Mutating a helical minibinder against a Sphingomonadaceae lipoprotein

The target is a lipoprotein from Sphingomonadaceae: MRRLMILALMLVSCSPGGRFDATEWKNADFTGRARANMLPDFLQRHRLKGMARAEVVNFLGEPTATDKWDGADMVYVLGNDGTYFPIDNEWLLIDLDQHNRVVSFKQVKD

The starting binder has 69 residues: DDEEEEKILQFIVYYLIMKEYGPFLNSQDILRLKELVKKEAKKVRKELPNDFEEQKNETKRRVLIKLFQ

Co-folded model of the target and the binder:
Amino acid sequence: MRRLMILALMLVSCSPGGRFDATEWKNADFTGRARANMLPDFLQRHRLKGMARAEVVNFLGEPTATDKWDGADMVYVLGNDGTYFPIDNEWLLIDLDQHNRVVSFKQVKD
Amino acid sequence: DDEEEEKILQFIVYYLIMKEYGPFLNSQDILRLKELVKKEAKKVRKELPNDFEEQKNETKRRVLIKLFQ
């Protein structure tokens, strides 16, 4: 039932970014968009909001080491922003609550 | 316009460095390269206005020095 519904709805209008794979995510080359393309599948398969920090690390690896987003609790670079001159990046920003669980997240571009 | 010309400069310098040094750069190096290119291009355009070839050469020079510090 769920498989048939997904297949029927997605074959016509979807360009799925690919199946999430933690190894591919952790090994991603940031000159491309591998993480950005996998993220929709990850979010479809897992409820990120409410997830413990340790579990996020199990799936997505350590946050990207950067000073760019000091206000966010966990930051993951997703790759280039997909524009014509793609030097800027796209990012997943995660905020944690006082119990180290994801309270919110957003995708932003530079 | 000026914003688009700055982006073109950034991308050309990034492309030239990736062409020559890309095989030797890890993911953190590439992130740092992108940030260096953006910062140095902005500075160089102010210092060498209206000379794109000089902007390109000087931006590349500064970025390479800082990338490999």

The site is built mostly from loops. Binder helix 1 lies against the target stretch F85, P86, I87 and D88. Helix 2 shares I87 and also covers target F30, T31, V77 and N89, ending near the charged K68 and D110. All structures and outcomes here are computed predictions, and none has been confirmed by experiment. Each candidate is made from, and compared with, the best design so far, called the reference.

1. K7E reverses a binder charge that pairs with target D88, and I30L reshapes a side chain resting on target T31. Placed in the reference, they shift predicted binding unfavorably. The complex has no reliable pose to inspect. Repulsion from D88 is plausible, but the two effects cannot be separated.

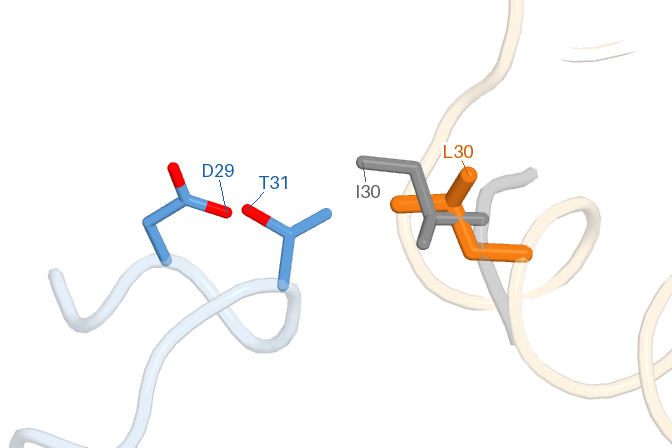
Binder I30L beside target D29 and T31, with the old side chain gray, the new one orange and target residues blue. Only one of the repeated predictions is pictured each time, with dashes for its possible hydrogen bonds; the text counts only contacts that most of the models share.

2. S27Y enlarges a residue lying against target F30, while K38A removes a lysine that bridges to target D88 and D110 near target K68. This binder is predicted to underperform the reference, and its placement is uncertain. Crowding by the tyrosine or loss of the salt bridges could be responsible.

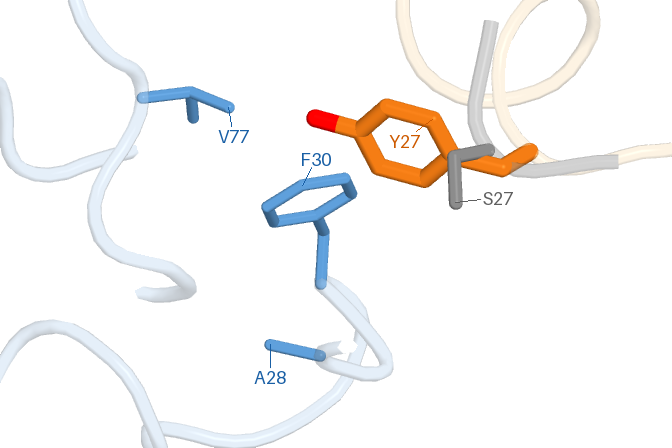
Binder S27Y with target A28, F30 and V77.

3. E35D shortens an acid close to the like charge of target D110. The variant's computed affinity is maintained, so the reference stays. The aspartate pairs with target K68, an apparently better arrangement that brings no clear gain.

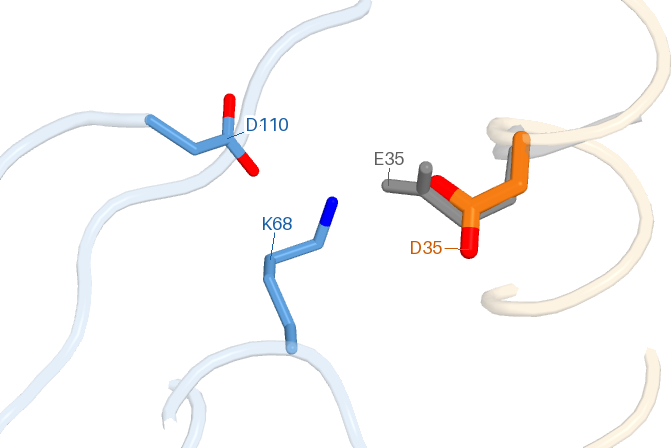
Binder E35D with target K68 and D110.

4. Q28I replaces a glutamine hydrogen-bonded to the backbone of target A65. The binder is expected to bind as before, and the mutation is not kept. Isoleucine only grazes target F30, which suggests that the hydrogen bond is dispensable.

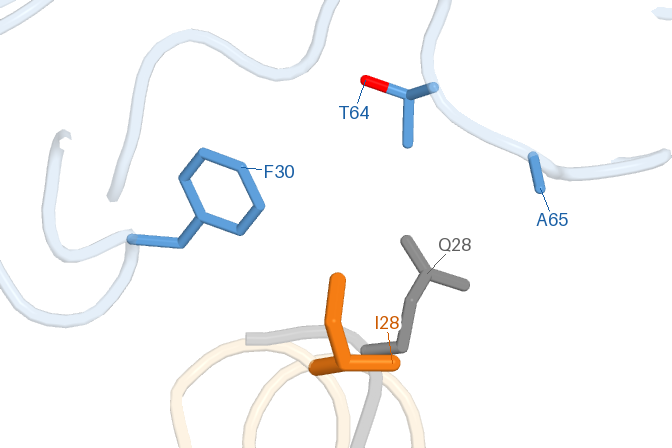
Binder Q28I with target F30, T64 and A65.

5. L31N puts an amide where leucine sits against target F30 and V77. It moves modelled binding in the unfavorable direction, and no dependable pose emerges. A polar group probably gives up its water for little return on this hydrophobic patch.

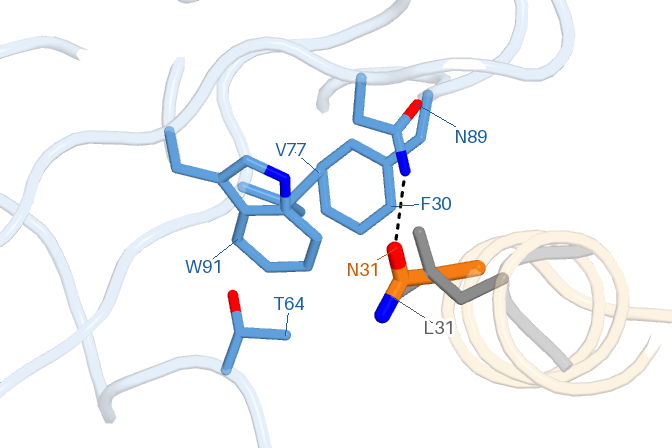
Binder L31N with target F30, T64, V77, N89 and W91.

6. Q10M changes a residue that just brushes target I87, and L67I changes one in helix 3 with no lasting target contact. The binder is predicted to outbind the reference and replaces it, carrying both mutations forward. M10 now packs against I87, as does binder K38. Better burial of that isoleucine is the likely benefit, although a contribution from L67I cannot be excluded.

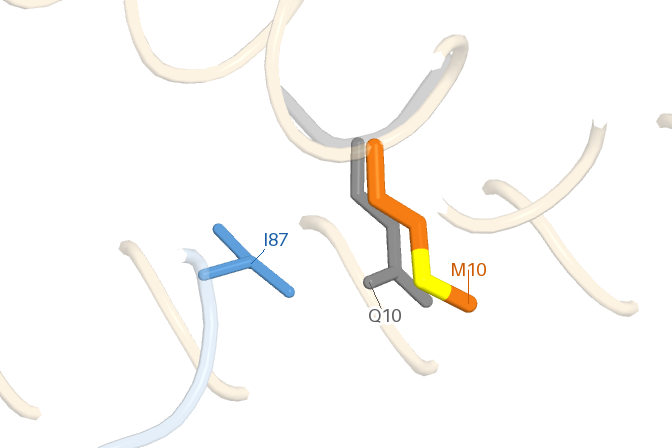
Binder Q10M with target I87.

7. K34I replaces a lysine that leans on target I87 and hydrogen-bonds to target N89. Predicted affinity decreases, and the docking becomes uncertain. Lysine offers a long aliphatic stem with a polar tip, and the short, branched isoleucine presumably cannot do both jobs.

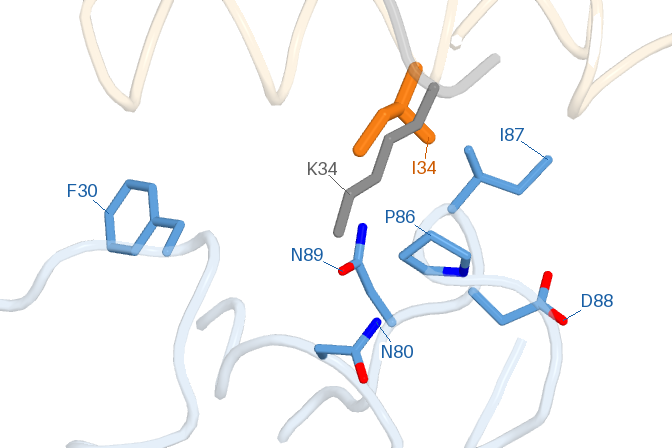
Binder K34I with target F30, N80, P86, I87, D88 and N89.

8. M10E puts an acid in place of the methionine on target I87, and L16I alters a residue with no consistent target contact. The binder is now expected to bind less readily. Charge beside I87 is a reasonable suspect, but this pair yields no trustworthy structure and isolates neither mutation.

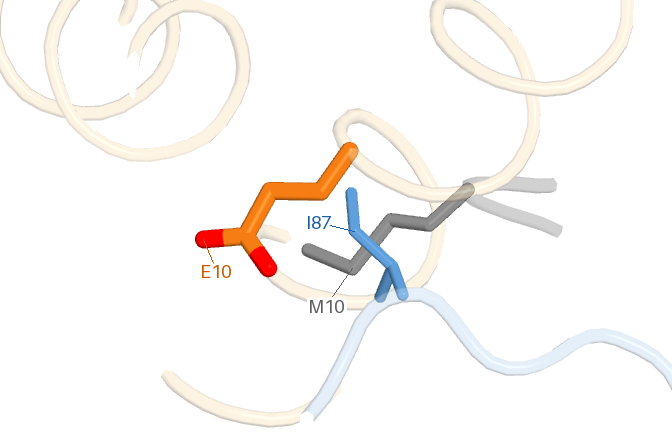
Binder M10E with target I87.

9. K38I removes the lysine that touches target I87 and pairs with target D88 and D110. In the reference, it shifts predicted binding sharply for the worse, leaving no well-defined pose. Those salt bridges probably matter more than any repulsion from nearby target K68, a reading that also fits the candidate containing K38A.

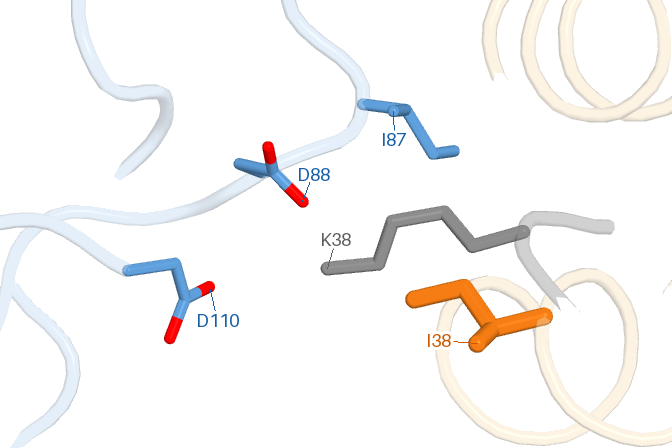
Binder K38I with target I87, D88 and D110.

10. I30V trims the side chain on target T31, and E35D shortens a glutamate that, in the current reference, pairs with target K68 while lying near target D110. The binder matches the reference in the prediction, and neither mutation is retained. Valine still reaches T31, and aspartate keeps the salt bridge, so both positions seem to tolerate a small trim.

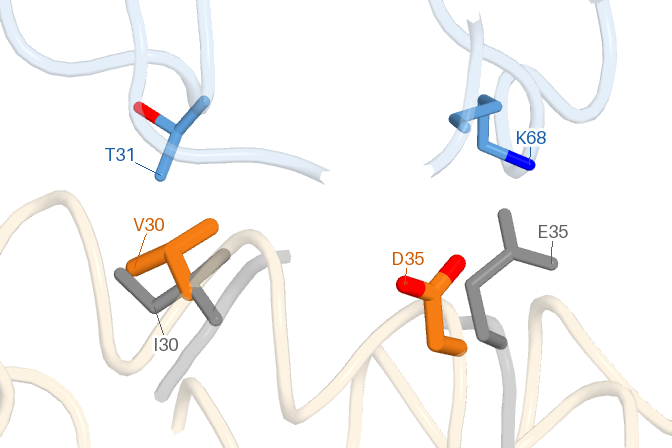
Binder E35D and I30V with target T31 and K68.

11. M10E, this time alone, again replaces the methionine against target I87. Computed affinity falls. Glutamate still touches I87 but brings its charge close to target D88. Binder K34 gains a hydrogen bond to the target F30 backbone and binder V37 meets I87, while binder E35 leaves its charged neighbors and binder K38 comes off I87. An acid seems poorly suited to a spot that is both hydrophobic and negative.

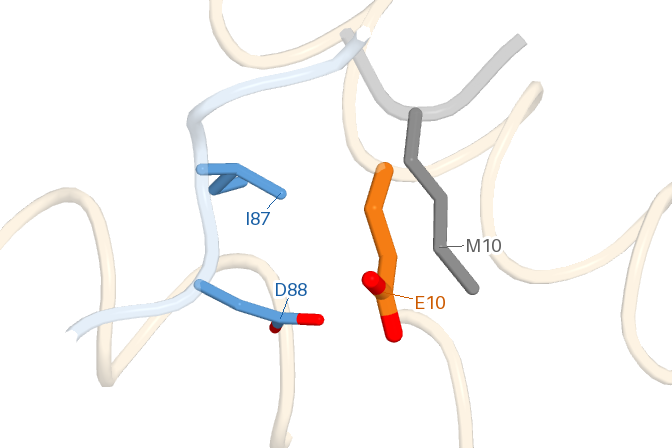
Binder M10E with target I87 and D88.

12. I8M exchanges a branched side chain on target F85 for a longer, unbranched one. The binder is predicted to bind more readily, and M8 joins the reference. Its partner is still F85, so the contacts alone do not explain the gain. Flexible methionine may simply fit the aromatic ring better.

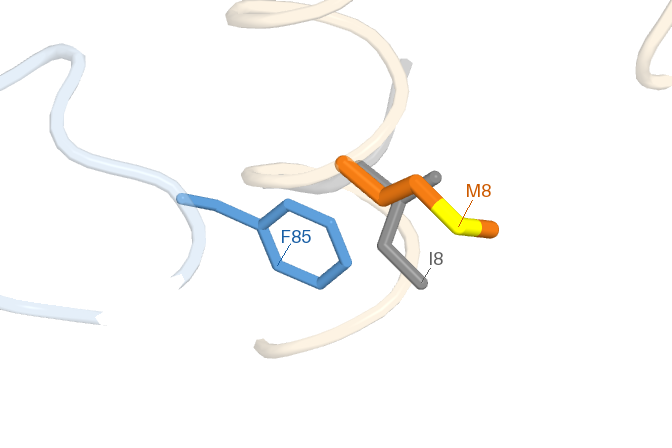
Binder I8M with target F85.

13. M8L and M10I put branched residues in place of the methionines on target F85 and I87, respectively. Together they shift modelled binding very unfavorably, with no credible pose. Both are hydrophobic, so shape or reach probably matters at one or both positions.

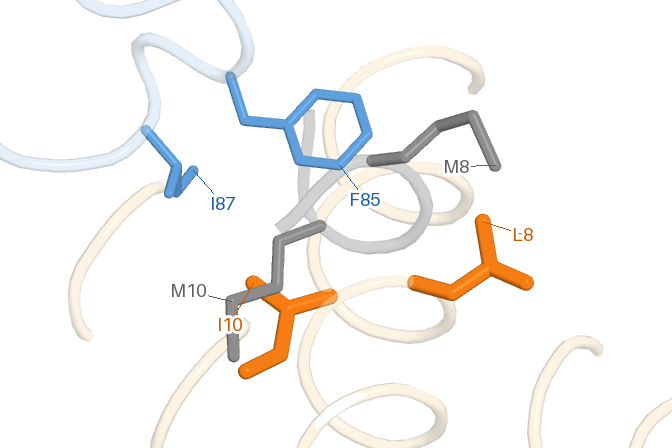
Binder M10I and M8L with target F85 and I87.

14. F11L removes an aromatic ring that lies on target F85 and P86. The binder falls short of the reference in predicted binding. Leucine keeps both partners, but binder M8 and M10 lose their packing, and binder K7 trades its bridge to target D88 for contact with F85. New hydrogen bonds from binder S27 and K34 to the backbone of target A28 and F30 do not appear to compensate. The ring may set how helix 1 sits.

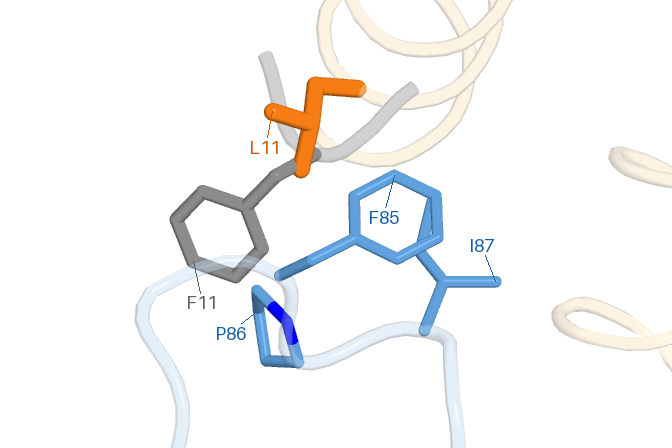
Binder F11L with target F85, P86 and I87.

15. M10R introduces a positive charge where methionine covers target I87. Predicted affinity drops steeply. Arginine keeps that contact and pairs with target D88, but binder K7 loses its own bridge there. Binder I30 and E35 also let go of target T31 and K68, although binder K34 and V37 gain contacts with target F30 and I87. The new salt bridge seems to displace an existing one while unsettling the wider interface.

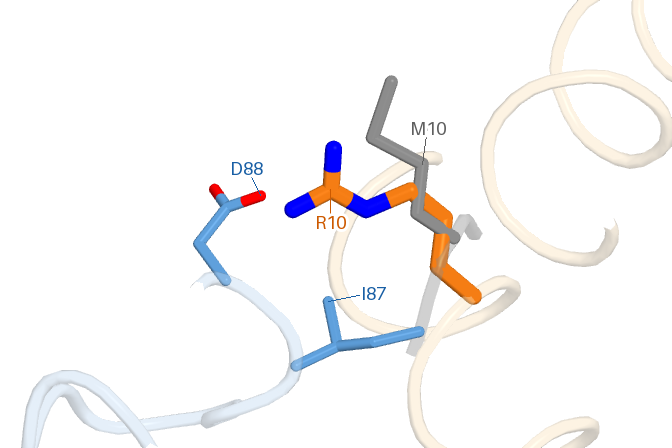
Binder M10R with target I87 and D88.

16. F11A cuts the side chain on target F85 and P86 back to a methyl group. The binder is expected to bind far less readily. Alanine scarcely reaches F85, and binder M8 and M10 again disengage, though binder V37 picks up target I87. The progression from phenylalanine through leucine to alanine suggests that this position needs bulk.

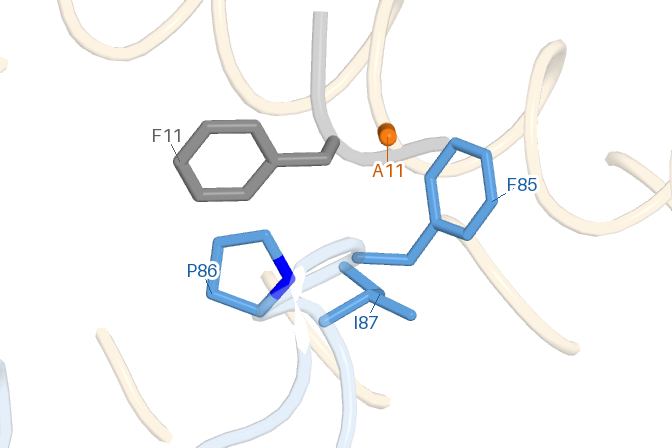
Binder F11A with target F85, P86 and I87.

17. K7L removes the lysine paired with target D88, and L31R replaces the leucine on target F30 and V77. In the reference, they cause a large unfavorable shift in computed binding, and the binder cannot be placed reliably. Losing the salt bridge and pushing a charge onto a hydrophobic patch could each contribute.

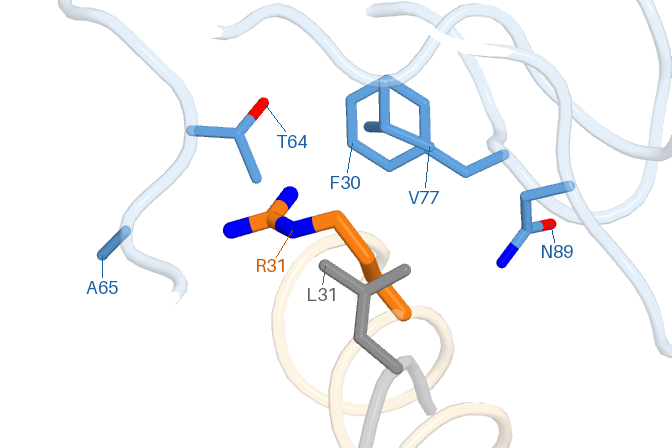
Binder L31R with target F30, T64, A65, V77 and N89.

18. S27N swaps the serine against target F30 for a somewhat longer amide. This binder is predicted to outbind the reference by a wide margin and becomes the new reference. Asparagine keeps the packing and adds hydrogen bonds to the backbone of target A28 and F30. It probably has the reach and geometry to engage main-chain groups that serine misses in the previous reference.

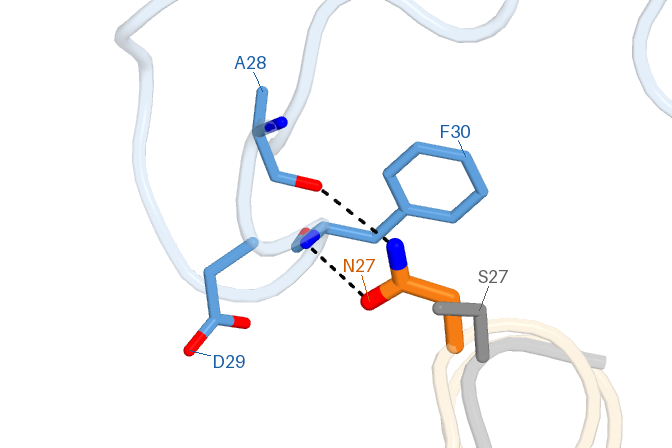
Binder S27N with target A28, D29 and F30.

The best design carries I8M, Q10M, S27N and L67I. Its interface is modelled with confidence, and its predicted binding is far better than that of the starting binder.

Its sequence is: DDEEEEKMLMFIVYYLIMKEYGPFLNNQDILRLKELVKKEAKKVRKELPNDFEEQKNETKRRVLIKIFQ

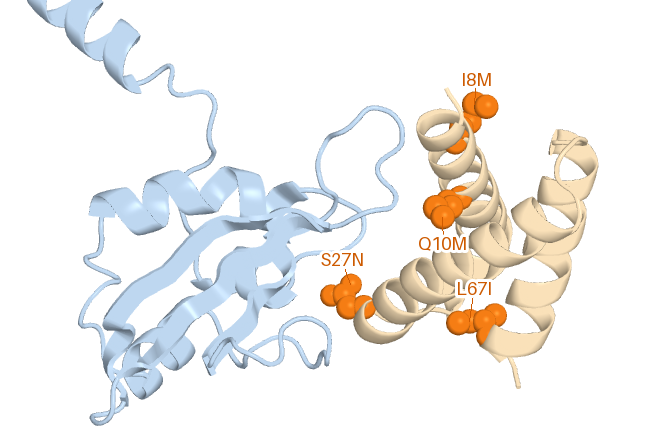
The whole final complex, with the target pale blue, the binder pale orange and side chains that differ from the start as orange spheres.

The predictions favor a binder that covers target F85, P86 and I87 with well-fitted nonpolar side chains. On binder helix 1, that means a large aromatic residue at position 11, supported by flexible methionines at 8 and 10. Binder Y14 and E4 also touch this loop in the final model, but neither is tested. On helix 2, the preferred residues are asparagine at 27 for the backbone of target A28 and F30, leucine at 31 for target F30 and V77, and lysine at 34 for target I87 and N89. Lysine is also favored at binder position 38, facing target D88 and D110, and probably at 7, although that position is only mutated alongside others. Binder positions 28, 30 and 35 tolerate the substitutions tried.

The same predictions argue against shrinking binder F11, placing either charge at position 10, branching positions 8 and 10 together, making position 31 polar, or exchanging the lysines at 34 and 38 for isoleucine. They favor adding a contact where the surrounding packing and salt bridges stay intact.